# Mutating a nanobody against an Anas C-type lectin domain-containing protein

The target is a C-type lectin domain-containing protein from Anas.

Target sequence: MAVCLSVCLSADGGGCELCPVGWTLHRRKCFWVTSKSSSWRESRENCSHQRAQLLVPEDQGELDFLNRVIQKPTRYFWIGLSQPSVGMAWTWLDGSRLDQSRFNLSTPNASGACGALREDRIISETCGSALAWICQKEAVLL

Starting nanobody, numbered sequentially along its chain: DVQLQESGGGLVQAGGSLRLSCAASGSLLSFHTVGWWRQAPGKEREFVARIFRDGDISLADSVKGRFTISIDSAENTLALQMNRLKPEDTAVYYCFAYYDNDYWGQGTQVTVSS

A model of the two together, with the target as the first chain:
């Protein structure tokens, strides 16, 4: 059993928020940034095997946070965004459509592409490209 | 198997200029990112500049306005033009490329004397 061994020292009466060892906690979510690279589909499957999913950011603030903590200005990371088929809207893994007004975007959408995080911005990339990826899951509340 | 080779390092007086070059065994335009990092004695390797495949350029705050990064696609070389050099720019400079992994050159020494 992999358990986060942090001690809860909150004085505000709230519960402790726990992530697995090696995962990053932010606003009740746990994030895991890989050093390995794979296709978008394989990256999604990897997150699922860890009972997580590719990143579905709640807002630009979450992307800004990840950019600051990752500190990899030269790398791209798969996130849970894709265009399922030609002509369809860009869709997050939770089923919602990409609202381009809510996020910083660097490139126009491309048919048959997947979404990636490049610094603090969302970009499109060929789904078969080998990129690192970001998994998310809910923190355990104690 | 990616091979990167830097050249152009050396000794220069403060205020001077140097141009670093990096040759790659494959097309530089095939990488997601190409760039330069540096490491001063006793310090961690730090970011200097990079170019993304779509041409987006970024430089570290400490070198903005003084350094310029570029790709010569005809010669397949990555360049770092360094102007108004300062003693704190003294470091080993590494050519860097990213695709499915991080690839590094062997480094070239830049020494800026006051």

All structures and effects on binding are computed predictions, not measurements.

## L28→I/L29→S/T33→E

If L28→I/L29→S/T33→E is introduced, the predicted verdict for binding is severe impairment. Neither binder leucine has a steady partner, but T33 rests against target T74 and hydrogen-bonds to its backbone. The mutant cannot be placed reliably. A longer, charged glutamate may fit poorly here, though the three mutations are not separated.

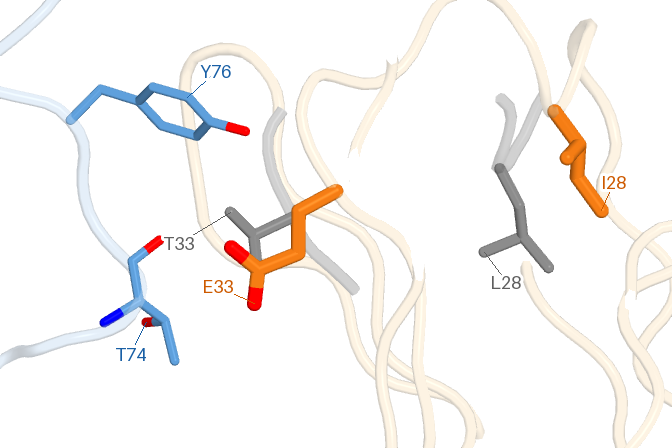
T33→E and L28→I are shown with target T74 and Y76, with old side chains gray, new ones orange and target residues blue. Each close-up shows one of several predicted models, with close polar atoms joined by dashes; the text goes by what most predictions agree on, which may be fewer bonds.

## H32→I/R53→V

The H32→I/R53→V change seems to hurt predicted binding badly. Binder H32 lies against target Y76, E125 and L131, while R53 forms a salt bridge with E125. No dependable binding geometry remains, perhaps because two aliphatic side chains offer that carboxylate no polar partner.

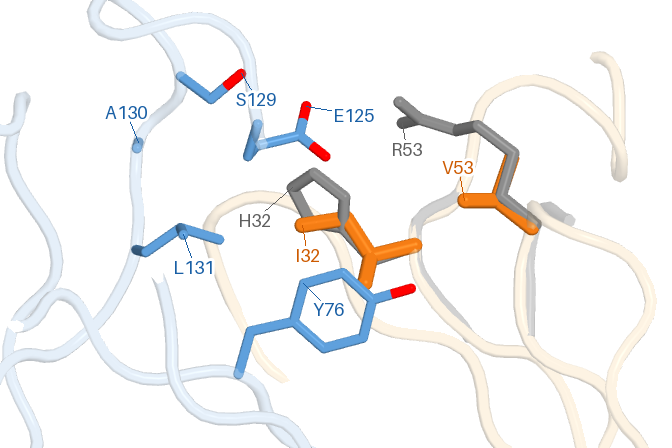
H32→I/R53→V is overlaid on the earlier pose, with target Y76, E125 and L131.

## L28→I/N101→D

Under L28→I/N101→D, modelled binding is essentially unaffected. Binder position 28 still has no lasting contact, and position 101, previously free, only grazes target R75. The new charge apparently engages the arginine too loosely to matter. The starting sequence remains the best design so far.

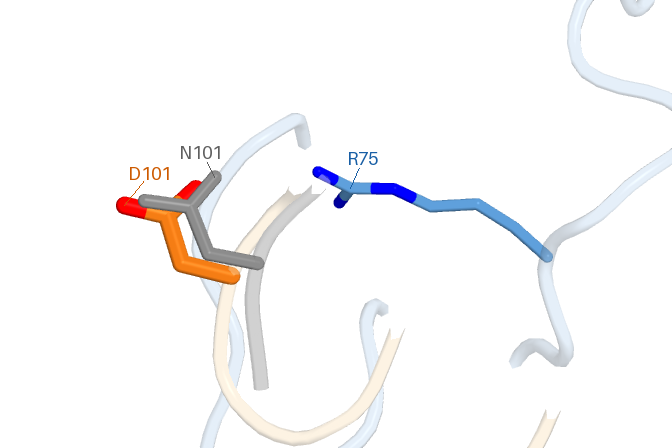
N101→D is shown with target R75.

## T33→I/F52→T/N101→W

Bearing T33→I/F52→T/N101→W, the binder is predicted to bind far less strongly. The mutant has no clear placement. Isoleucine removes the hydroxyl beside target T74, and threonine is probably too small to replace binder F52 across target T74, Y76, R118 and E119. The bulky tryptophan's share is unknown.

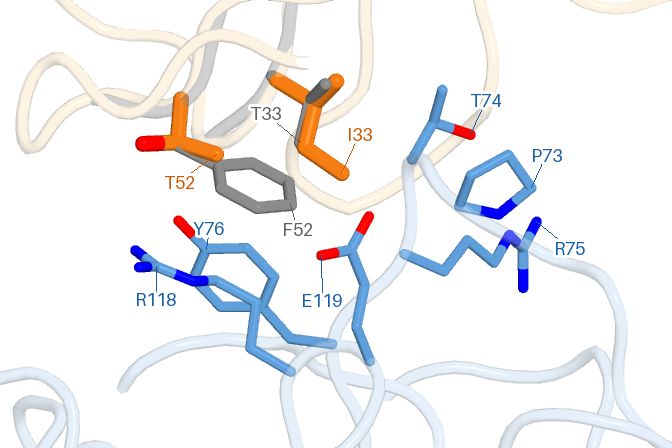
F52→T and T33→I are overlaid on the earlier pose, with target T74, Y76, R118 and E119.

## F52→V/Y98→E

When F52→V/Y98→E is assessed, computed binding is much weaker than for the best design so far. The binder gives up the F52 ring along with Y98, which leans on target R75 and hydrogen-bonds to the Y76 backbone. No convincing complex forms, suggesting that a negative charge near R75 cannot make up for the lost aromatic surfaces.

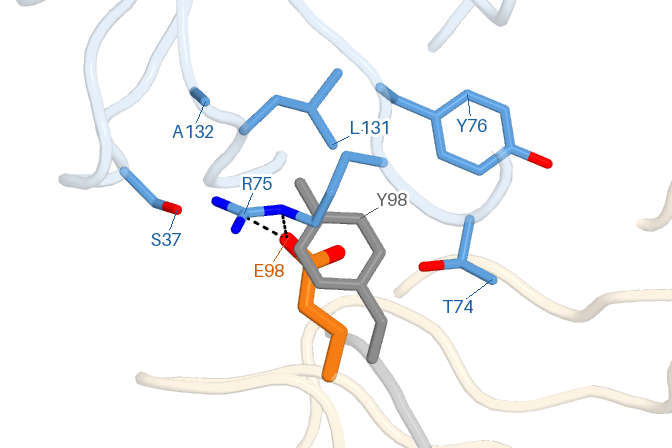
Y98→E is shown with target S37, R75 and Y76.

## F52→Y/Y99→T/D100→G

F52→Y/Y99→T/D100→G, applied to this nanobody, yields a tighter predicted binder. Binder Y52 keeps the ring against target Y76 and R118 and adds hydrogen bonds to E119 and the P73 backbone. Binder position 99 loses a faint contact with target A130, while G100 retains the backbone hydrogen bond to target S37, which needs no side chain.

Some packing disappears: binder F47 leaves target P73 and T74, and binder residues 50 and 52 leave T74. The new hydrogen bonds may outweigh this, although the gain belongs to all three mutations together. This mutant becomes the best design so far.

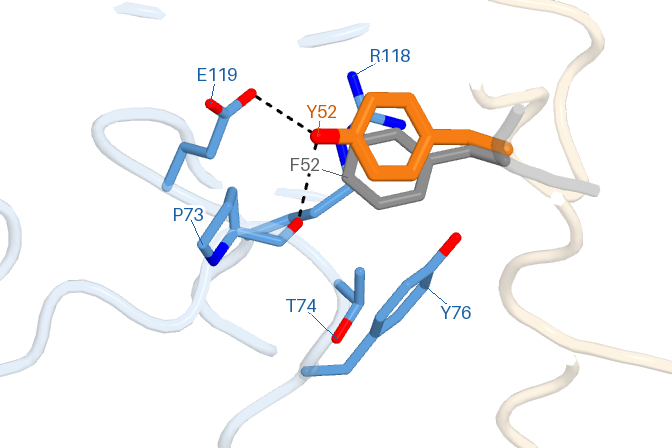
F52→Y is shown with target P73, Y76, R118 and E119.

## T33→S/Y98→I

If T33→S/Y98→I is added, the expected result is a large impairment, and the binder's position becomes uncertain. Serine keeps a hydroxyl for target T74 but lacks threonine's methyl group. Branched isoleucine probably cannot reproduce the flat face that binder Y98 presents to target R75 and Y76.

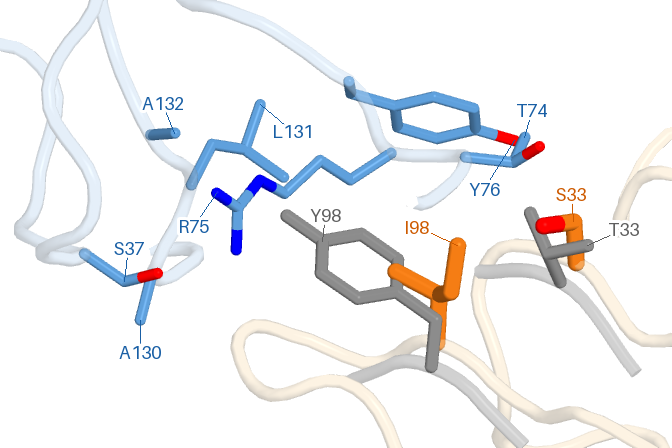
Y98→I and T33→S are shown with target T74, R75 and Y76.

## R50→K/Y52→P/D56→F

The R50→K/Y52→P/D56→F change appears very harmful to modelled binding. Binder R50 and D56 form salt bridges with target E119 and R118, respectively. The mutant, which finds no settled orientation, shortens the first cation's reach and removes the anion. Proline also discards the Y52 ring and hydroxyl and may distort the loop.

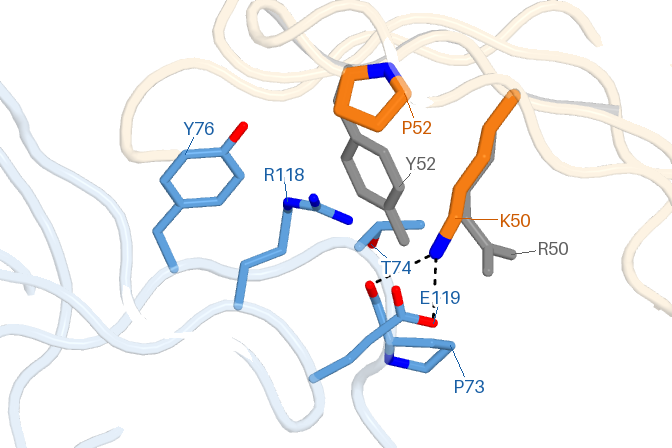
R50→K and Y52→P are shown with target P73, Y76, R118 and E119.

## H32→R/N101→D

Under H32→R/N101→D, predicted binding is far worse, with no trustworthy arrangement of the partners. Binder N101 has no steady contact, and aspartate is tolerated there in an earlier mutant, so suspicion falls on H32→R. Histidine fits against target Y76 and L131 while hydrogen-bonding to E125. Arginine may be too long, despite its complementary charge.

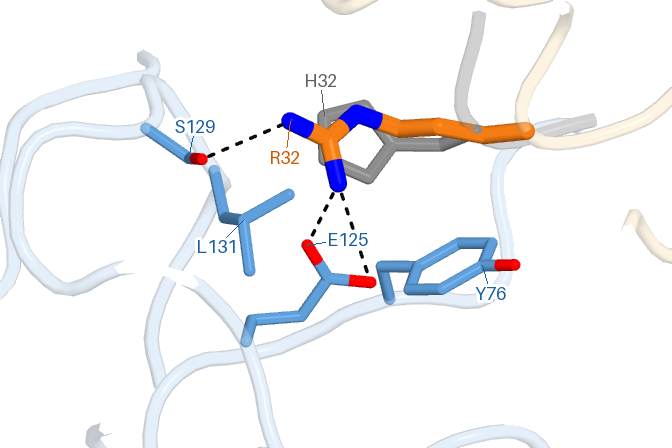
H32→R is shown with target Y76, E125 and L131.

## T33→N/R53→Y/Y98→R

Bearing T33→N/R53→Y/Y98→R, the nanobody is expected to bind much less strongly. Its new contacts cannot be assigned, but each mutation could contribute. Asparagine changes the fit against target T74, tyrosine cannot form the salt bridge to target E125, and arginine puts a like charge where a ring met target R75.

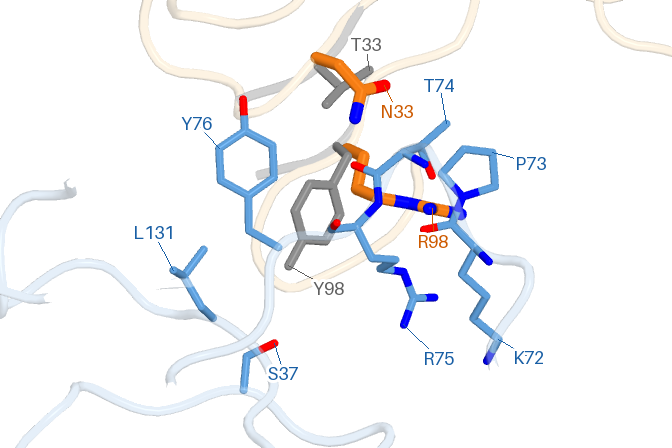
Y98→R and T33→N are overlaid on the earlier pose, with target T74, R75 and Y76.

## H32→Y/R50→P/D102→H

When H32→Y/R50→P/D102→H is assessed, computed binding falls far below that of the best design so far. No well-defined complex emerges. Plausible causes are the loss of salt bridges from binder R50 to target E119 and binder D102 to target R75, and crowding by the larger ring at position 32.

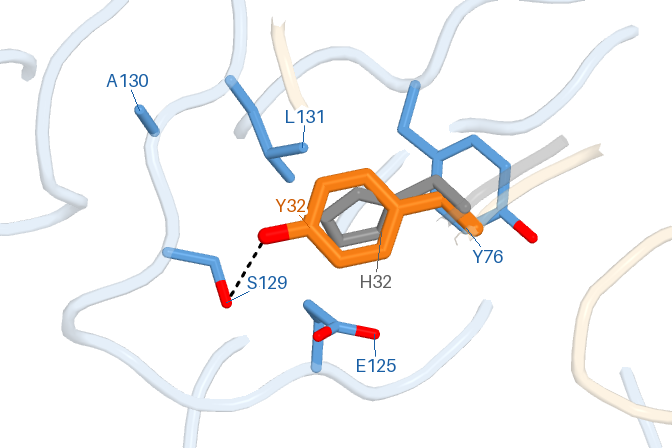
H32→Y is shown with target Y76, E125 and L131.

## T33→S/Y52→F

T33→S/Y52→F yields a looser predicted binder. Binder S33 only brushes target T74 and loses the hydrogen bond to its backbone. Binder F52 still lies against target Y76 and R118 but cannot hydrogen-bond to P73 or E119. Either loss may explain the decline. Because the complex survives with S33, Y98→I looks the likelier cause of the collapse under T33→S/Y98→I.

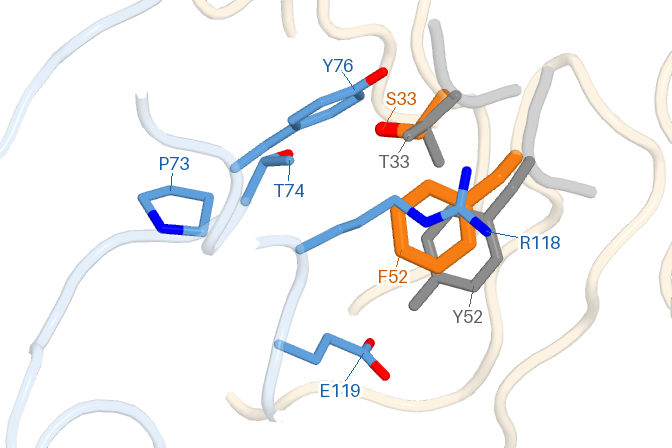
Y52→F and T33→S are shown with target P73, T74 and E119.

## Y52→T/Y98→L/D102→N

If Y52→T/Y98→L/D102→N is introduced, the prediction is a steep loss of binding. The mutant cannot be positioned with confidence. Both binder tyrosines that contact target Y76 are gone, and neutral asparagine cannot keep the salt bridge to target R75, so shape and charge complementarity probably suffer together.

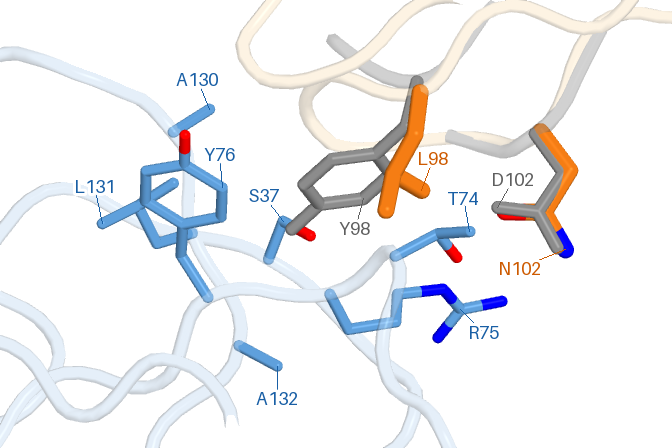
Y98→L and D102→N are overlaid on the earlier pose, with target R75 and Y76.

## R50→K/Y52→V/D54→L

The R50→K/Y52→V/D54→L change seems to hurt computed binding greatly, leaving the geometry unresolved. All three binder residues normally engage target R118 or E119. Leucine removes the D54 salt bridge to R118, valine lacks the tyrosine's ring and hydroxyl, and lysine may pair with E119 less well than arginine does.

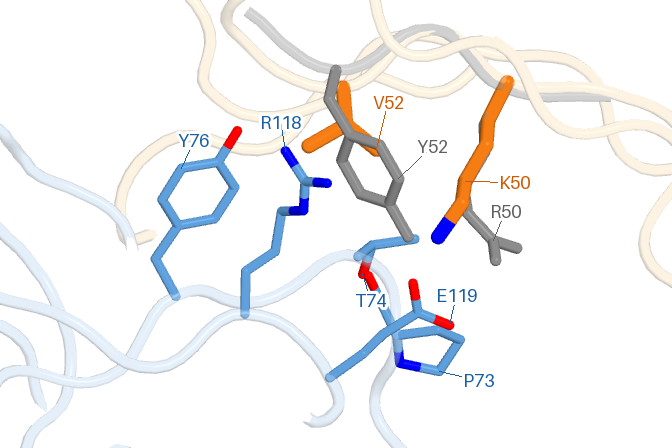
R50→K and Y52→V are overlaid on the earlier pose, with target Y76, R118 and E119.

## L28→I/D56→E

Under L28→I/D56→E, predicted binding is better. Binder position 28 again makes no steady contact. Binder E56 keeps the aspartate's salt bridge to target R118 and adds one to R121. Glutamate's extra methylene plausibly supplies the reach, although neither mutation is tested alone. Both are carried forward.

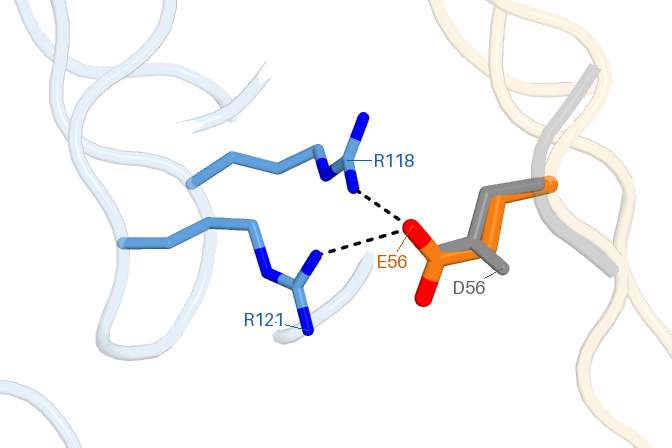
D56→E is shown with target R118 and R121.

## What the target favors

The best design overall carries L28→I/F52→Y/D56→E/Y99→T/D100→G. It is predicted to bind far better than the starting nanobody, with moderate confidence in its interface.

Final sequence: DVQLQESGGGLVQAGGSLRLSCAASGSILSFHTVGWWRQAPGKEREFVARIYRDGEISLADSVKGRFTISIDSAENTLALQMNRLKPEDTAVYYCFAYTGNDYWGQGTQVTVSS

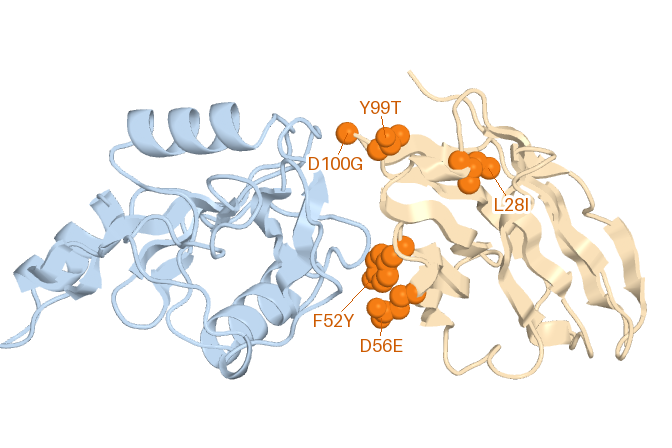
The final complex shows the target in pale blue, the binder in pale orange and the mutated side chains as orange spheres.

The predictions favor a close fit around target P73 to Y76. On the binder, this means histidine at 32, threonine at 33 and tyrosines at 52 and 98, with Y52 supplying both a ring and hydrogen bonds. Binder W37 and F96 also meet target T74 but are never varied.

Around this core, the favored charges complement the target's: binder R50 faces E119, R53 faces E125, D54 faces R118, D102 faces R75, and the longer E56 spans R118 and R121. Binder positions 28 and 99 to 101 accept some change.

The predictions disfavor mutants that remove the rings at 52 or 98, replace H32 or T33, or break the salt bridges. Since every mutant combines mutations, these preferences for individual positions remain inferences.